Biochemist: The starting design is a 64-residue minibinder against the adhesion protein FadA from Sebaldella.

Target: MRKLLICFMICLSAGSYAYTRTSTITKEAEKIEKAEEQRKDRLSRRKDKLESELAELLKNYNSRVEITEKLKMDSEVRWYRDEYKEILKKYESVQDNLEKEIEKKERELAIVNRGLGISAEEITEE

Starting binder: SPELKRKQKRLEKEIAREMRENAKLDREVEEQEEPSPELRKRIFKVMERIADLFQELVAVVAAQ

Here is the predicted structure of the unmutated complex.
Amino acid sequence: MRKLLICFMICLSAGSYAYTRTSTITKEAEKIEKAEEQRKDRLSRRKDKLESELAELLKNYNSRVEITEKLKMDSEVRWYRDEYKEILKKYESVQDNLEKEIEKKERELAIVNRGLGISAEEITEE
Amino acid sequence: SPELKRKQKRLEKEIAREMRENAKLDREVEEQEEPSPELRKRIFKVMERIADLFQELVAVVAAQ
């Protein structure tokens, strides 16, 4: 009887102490995992959006290269020469703006990819 | 934004339509060897509209 009571009280005290410490550590670990998962999801969604937008810009850029090259050749046609040259200036200006926007999206994508890589390295810690 | 995505899709459809018209007019120019004044006006107007639509599309994509 007396030995069982002493053992019971020791078990109750040890259980309460261990439960408190385990619960605090688990709660902090869950916060960190949840925050990292949310950050990773946000960056992944931004990556998908940027890749889609970049694909649209590149498609538009590639279709314009063909038109611009044809227009350069047509600008040598004597009876339309000045009119073709004025339109060519407009097409070249739009092409320059497209190139600037593509470069901007590529820089934004590089930042997002770097953030995802940093997140992956943190996860792979022993 | 849903509004910008709808505008982008509308511009892409309009550009595709104008590029088909441009291809049609380009064949007519080739068939005539020296196009009429009316055909000249039509093809240049279409070419200018395509350039304006592309410029607008760039602005819409950039705003997203």

How does it sit?

Structural biologist: All structures and effects here are computed predictions, not measurements, and real binding may differ. The binder has two helices, and the second makes most of the contacts. Its Phe44 and Met47 lie against a target patch that includes Leu71, Tyr80, Tyr84 and Ile87, while its Glu48 and Asp52 form salt bridges with target Lys90. Farther along, binder Phe54 meets target Asn60 and Arg64, and binder Val58 meets Leu98.

Biochemist: What does R40W/F54L do?

Structural biologist: Binder Arg40 rests on target Tyr80, and Phe54 on Asn60 and Arg64. Predicted affinity is about the same, so the parent sequence stays. The binder shifts, bringing Trp40 against target Asp74, while Leu54 only grazes Asn60 and Val94. The two mutations' effects cannot be separated.

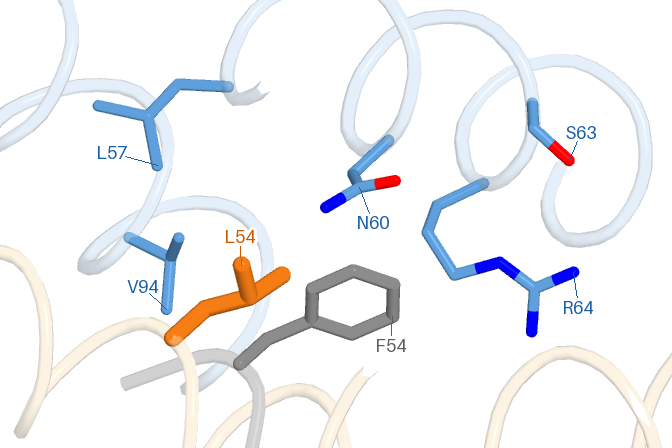
F54L beside target Asn60, Arg64 and Val94, with the old side chain gray, the new one orange and target residues blue. In every panel, a dashed line is a polar contact in that particular model; the text follows the consensus of the predictions, so the two can differ.

Biochemist: And F44W?

Structural biologist: Binder Phe44 sits among target Tyr80, Glu83 and Tyr84. Tryptophan is expected to reduce affinity and is not kept. The mutant cannot be placed reliably, so I can only suggest that the double ring fits this site poorly.

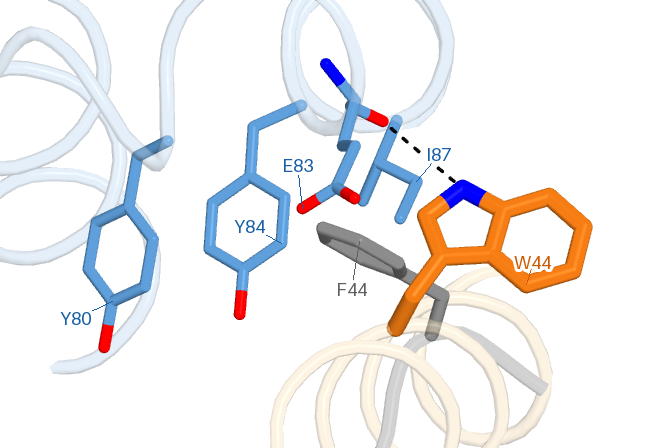
F44W with target Tyr80, Glu83, Tyr84 and Ile87.

Biochemist: What about V58N, near the end of the second helix?

Structural biologist: Binder Val58 touches target Leu98 and Glu101. This mutation is expected to enhance affinity greatly, and the mutant becomes the parent sequence. Asn58 still touches Leu98 but also hydrogen-bonds to target Arg64 and the backbone of Val94. Its amide probably satisfies polar groups that valine cannot, outweighing contacts lost at the binder's tail.

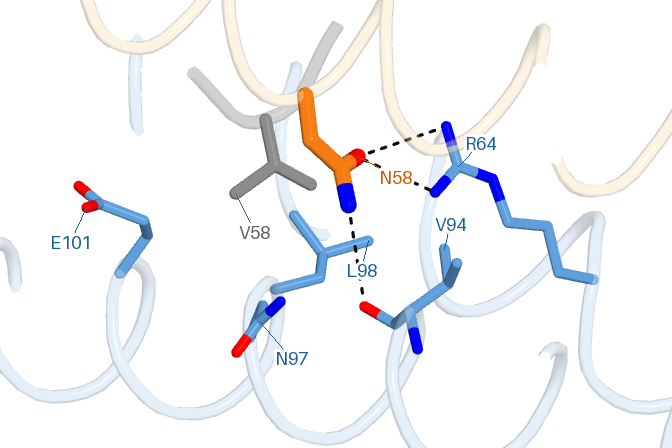
V58N with target Arg64, Val94, Asn97, Leu98 and Glu101.

Biochemist: How does M47L fare?

Structural biologist: Binder Met47 lies against target Leu71, Tyr84 and Ile87, with a backbone hydrogen bond to Tyr91. Leucine is expected to enhance affinity, so it joins the parent sequence. It holds those contacts except Ile87, and binder Glu34 now meets target Trp79. The contacts don't clearly explain the gain, though a less flexible side chain may cost less to fix in place.

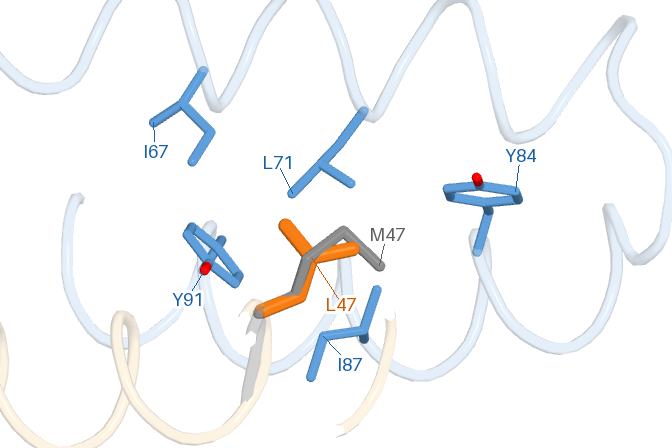
M47L among target Leu71, Tyr84, Ile87 and Tyr91.

Biochemist: Q8E/F44A changes both helices. What happens?

Structural biologist: Binder Gln8 hydrogen-bonds to target Glu56, and Phe44 still meets Tyr80, Glu83 and Tyr84. Together the mutations are expected to reduce affinity sharply, and neither is kept. No dependable placement emerges. Alanine may leave a hollow where the ring sits, and Glu8 may repel target Glu56, but either could be responsible.

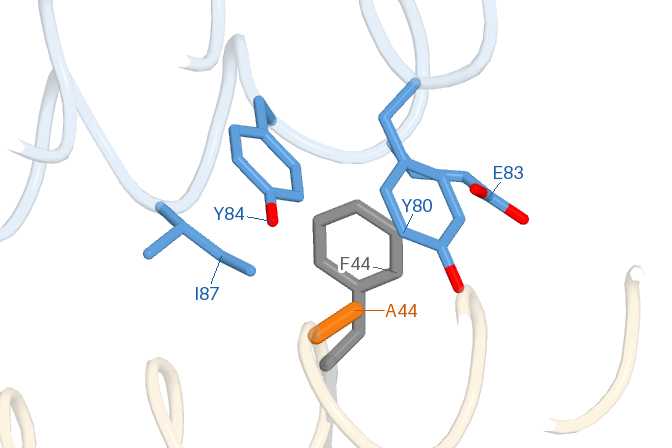
F44A with target Tyr80, Glu83, Tyr84 and Ile87.

Biochemist: And V60A?

Structural biologist: Binder Val60, on the second helix, has no consistent contact with the target. Affinity is expected to stay about level, so valine remains. Alanine makes no lasting contact either, which probably explains the indifference.

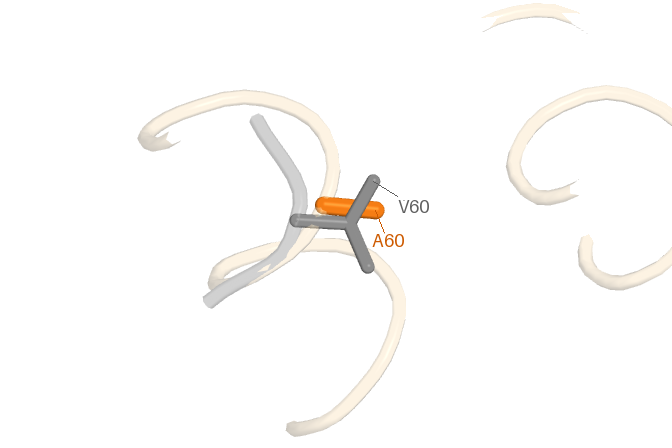
V60A, with no target residue near enough to draw.

Biochemist: What does N58L do?

Structural biologist: Binder Asn58 hydrogen-bonds to target Arg64 and the Val94 backbone. A large reduction in affinity is expected, and asparagine stays. Leucine rests against target Asn97 and Leu98, and binder Leu57 and Val61 gain contacts, but that packing apparently cannot replace the hydrogen bonds.

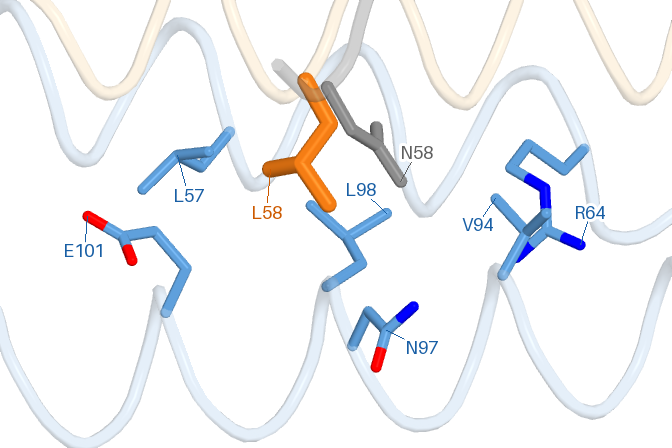
N58L with target Arg64, Val94, Asn97 and Leu98.

Biochemist: What about E33L, in the binder's loop?

Structural biologist: Glu33 makes a backbone hydrogen bond to target Trp79. The mutation is expected to leave affinity much as it is, and is not adopted. Leucine makes the same bond, which presumably needs no particular side chain.

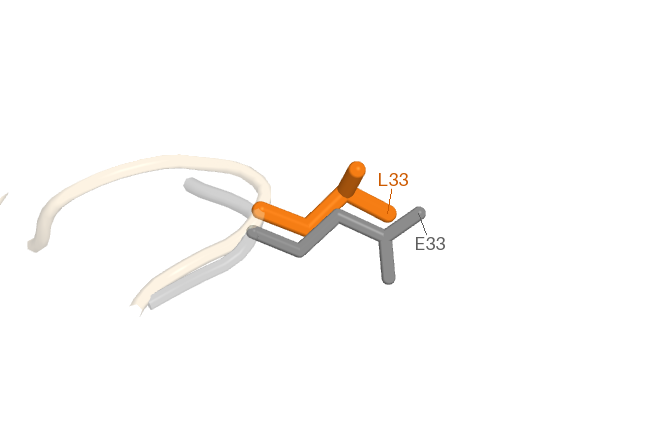
E33L, with no target residue close enough to show.

Biochemist: And L57H?

Structural biologist: Binder Leu57 only brushes target Asn60 and Arg64. Little change in affinity is predicted, so the parent sequence stands. Histidine does hydrogen-bond to Arg64, but a bond at the interface's edge may merely replace one with water.

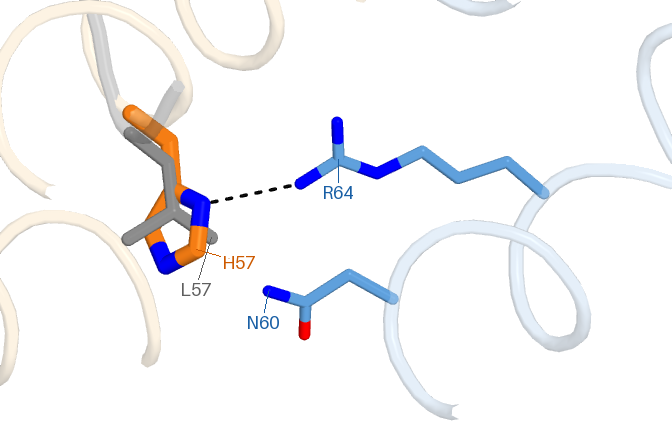
L57H beside target Asn60 and Arg64.

Biochemist: How does F44H compare?

Structural biologist: It replaces the binder's phenyl ring against target Tyr80, Glu83 and Tyr84. Histidine is expected to reduce affinity and is set aside. It makes only glancing contact with target Glu83 and Ile87. Despite some gains elsewhere, binder Leu47 loses target Leu71, and binder Glu48 loses its salt bridge to Lys90. A smaller, more polar ring probably fills the space by the tyrosines less well.

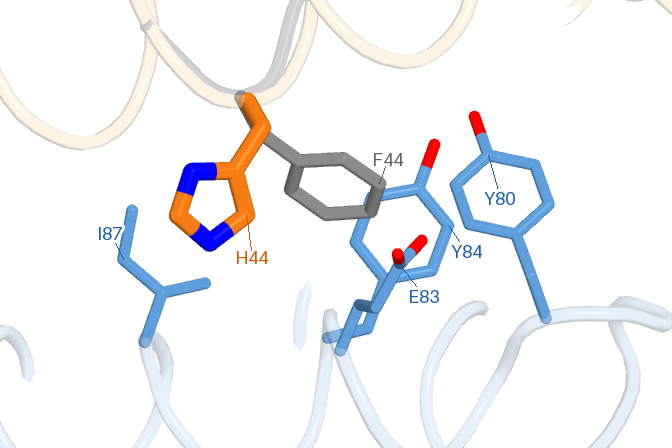
F44H with target Tyr80, Glu83, Tyr84 and Ile87.

Biochemist: What about N58V?

Structural biologist: In the parent sequence, Asn58 bonds to target Arg64 and the backbone of Val94. Returning to valine is expected to reduce affinity greatly, so Asn58 is retained. Valine touches target Leu98, and binder Gln55, Leu57 and Val61 pick up contacts. As with leucine, the missing hydrogen bonds seem to matter more.

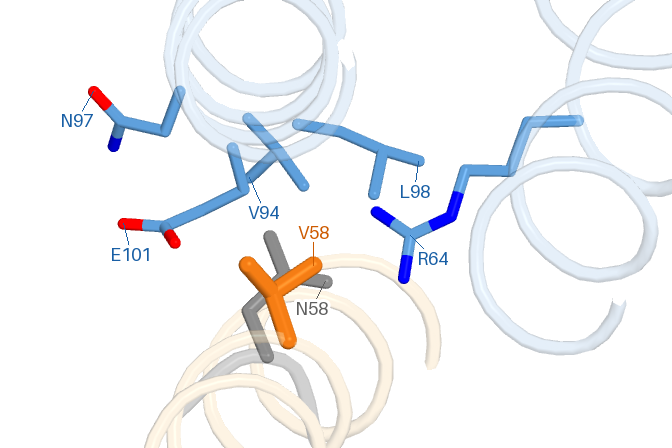
N58V with target Arg64, Val94, Asn97 and Leu98.

Biochemist: And the neighbouring pair, L47F/E48K?

Structural biologist: Binder Leu47 contacts target Leu71 and Tyr84, with a backbone bond to Tyr91. Binder Glu48 lies on target Ile87 and pairs with Lys90. This combination is expected to reduce affinity steeply and is dropped. Its position on the target is uncertain. Phenylalanine may crowd the patch, and lysine would bring positive charge toward Lys90, but their shares are unknown.

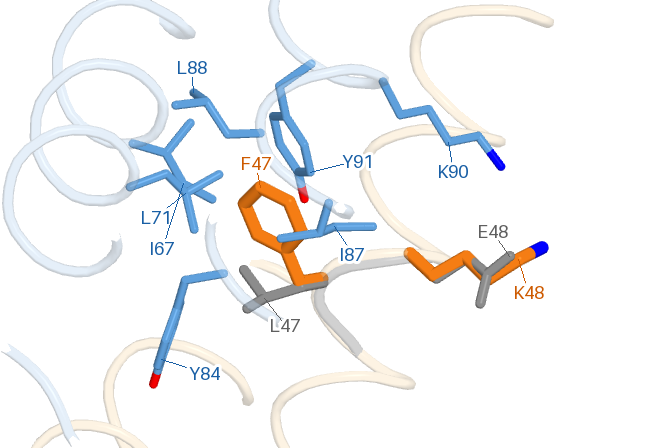
L47F/E48K laid onto the parent sequence's pose, with target Leu71, Tyr84, Ile87, Lys90 and Tyr91.

Biochemist: What does N22Y/A62I do?

Structural biologist: Binder Asn22, on the first helix, just reaches target Ile67, and Ala62, on the second, skims Glu101. The pair is expected to enhance affinity, and both enter the parent sequence. Tyr22 now sits against Ile67, and Ile62 against Glu101. Binder Asn58 adds a hydrogen bond to target Asn97 and Leu47 reaches Ile87, though binder Ile50 leaves Ile67. The larger side chains probably close gaps, but neither can take the credit alone.

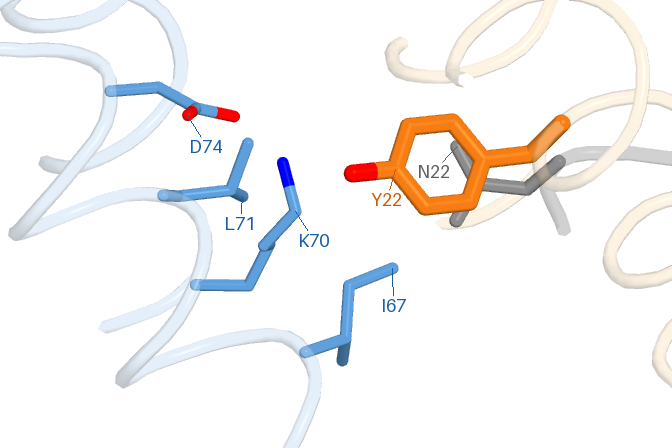
N22Y with target Ile67, Lys70, Leu71 and Asp74.

Biochemist: How about E30Q/L57K?

Structural biologist: Binder Glu30 forms a salt bridge with target Arg78, while Leu57 lightly touches Asn60 and Arg64. Expected affinity hardly moves, and neither mutation is carried forward. Gln30 stays against Arg78 without the charge pairing, and Lys57 hydrogen-bonds to Asn60. A loss and a gain may cancel, or both may be minor.

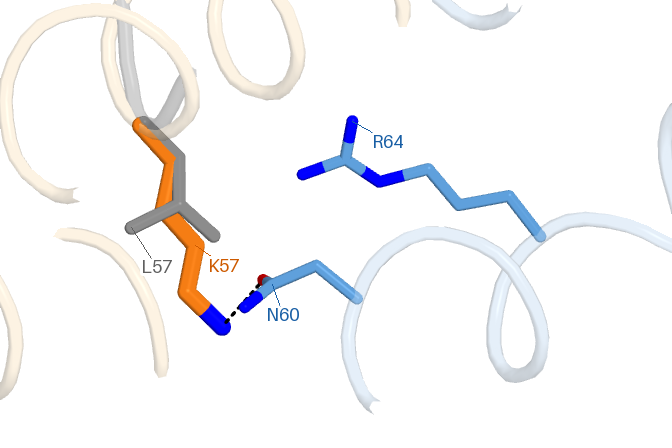
L57K beside target Asn60 and Arg64.

Biochemist: And N58D?

Structural biologist: Binder Asn58 now hydrogen-bonds to target Arg64, Asn97 and the Val94 backbone, and touches Leu98. Aspartate is expected to give similar affinity, so asparagine stays. Asp58 keeps the Leu98 contact, forms a salt bridge with Arg64 and hydrogen-bonds to target Asn60. Either short polar side chain seems able to satisfy this site.

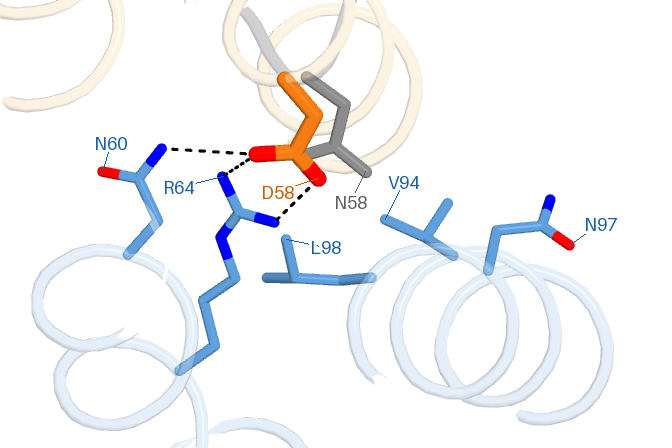
N58D with target Asn60, Arg64, Val94, Asn97 and Leu98.

Biochemist: What does E33F do?

Structural biologist: Binder Glu33 still has its backbone bond to target Trp79. No appreciable change in affinity is expected, and the parent sequence is kept. Phenylalanine preserves the bond, as leucine does, again suggesting that the side chain matters little.

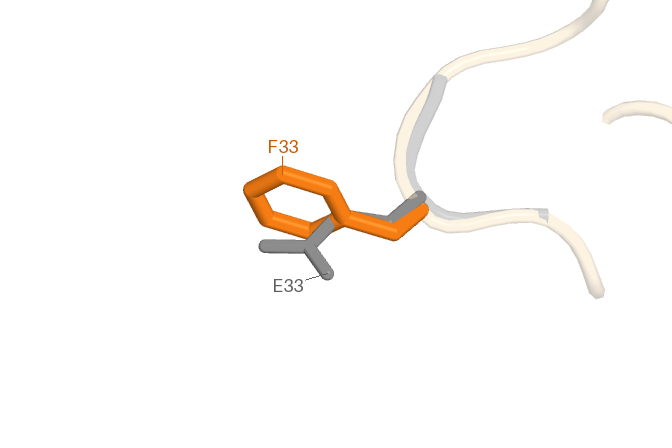
E33F, with no target residue within drawing range.

Biochemist: Which design comes out best overall?

Structural biologist: The one carrying N22Y/M47L/V58N/A62I. Its interface is modelled with confidence, and its predicted affinity is far above the starting design's.

Final binder: SPELKRKQKRLEKEIAREMREYAKLDREVEEQEEPSPELRKRIFKVLERIADLFQELNAVVIAQ

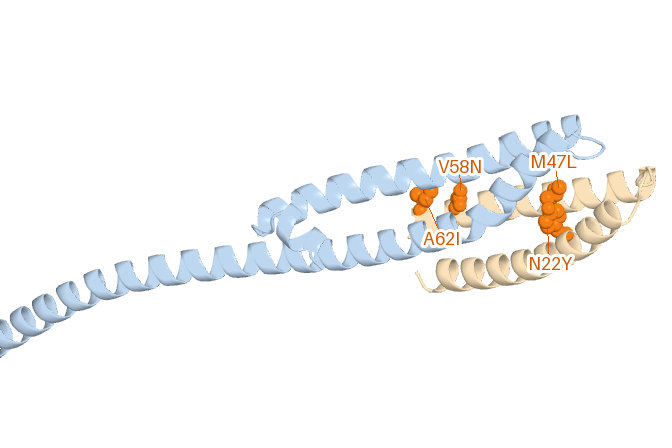
The whole final complex, with the target pale blue, the binder pale orange and side chains that differ from the start as orange spheres.

Biochemist: So what does this target want from a binder?

Structural biologist: The predictions favor a short polar side chain at binder position 58, asparagine or aspartate, engaging target Arg64 and its surroundings. On the target's hydrophobic patch, they favor phenylalanine at binder position 44, against Tyr80 and Tyr84, and leucine over methionine at 47, against Leu71. Binder Tyr22 and Ile62 are favored as a pair, reaching target Ile67 and Glu101. The best design also keeps acidic residues at 48 and 52 facing target Lys90, though no mutant isolates their contribution. Binder positions 33, 57 and 60 tolerate the substitutions tried, without predicted benefit.

The predictions argue against valine or leucine at 58, tryptophan or histidine at 44, and the combinations Q8E/F44A and L47F/E48K.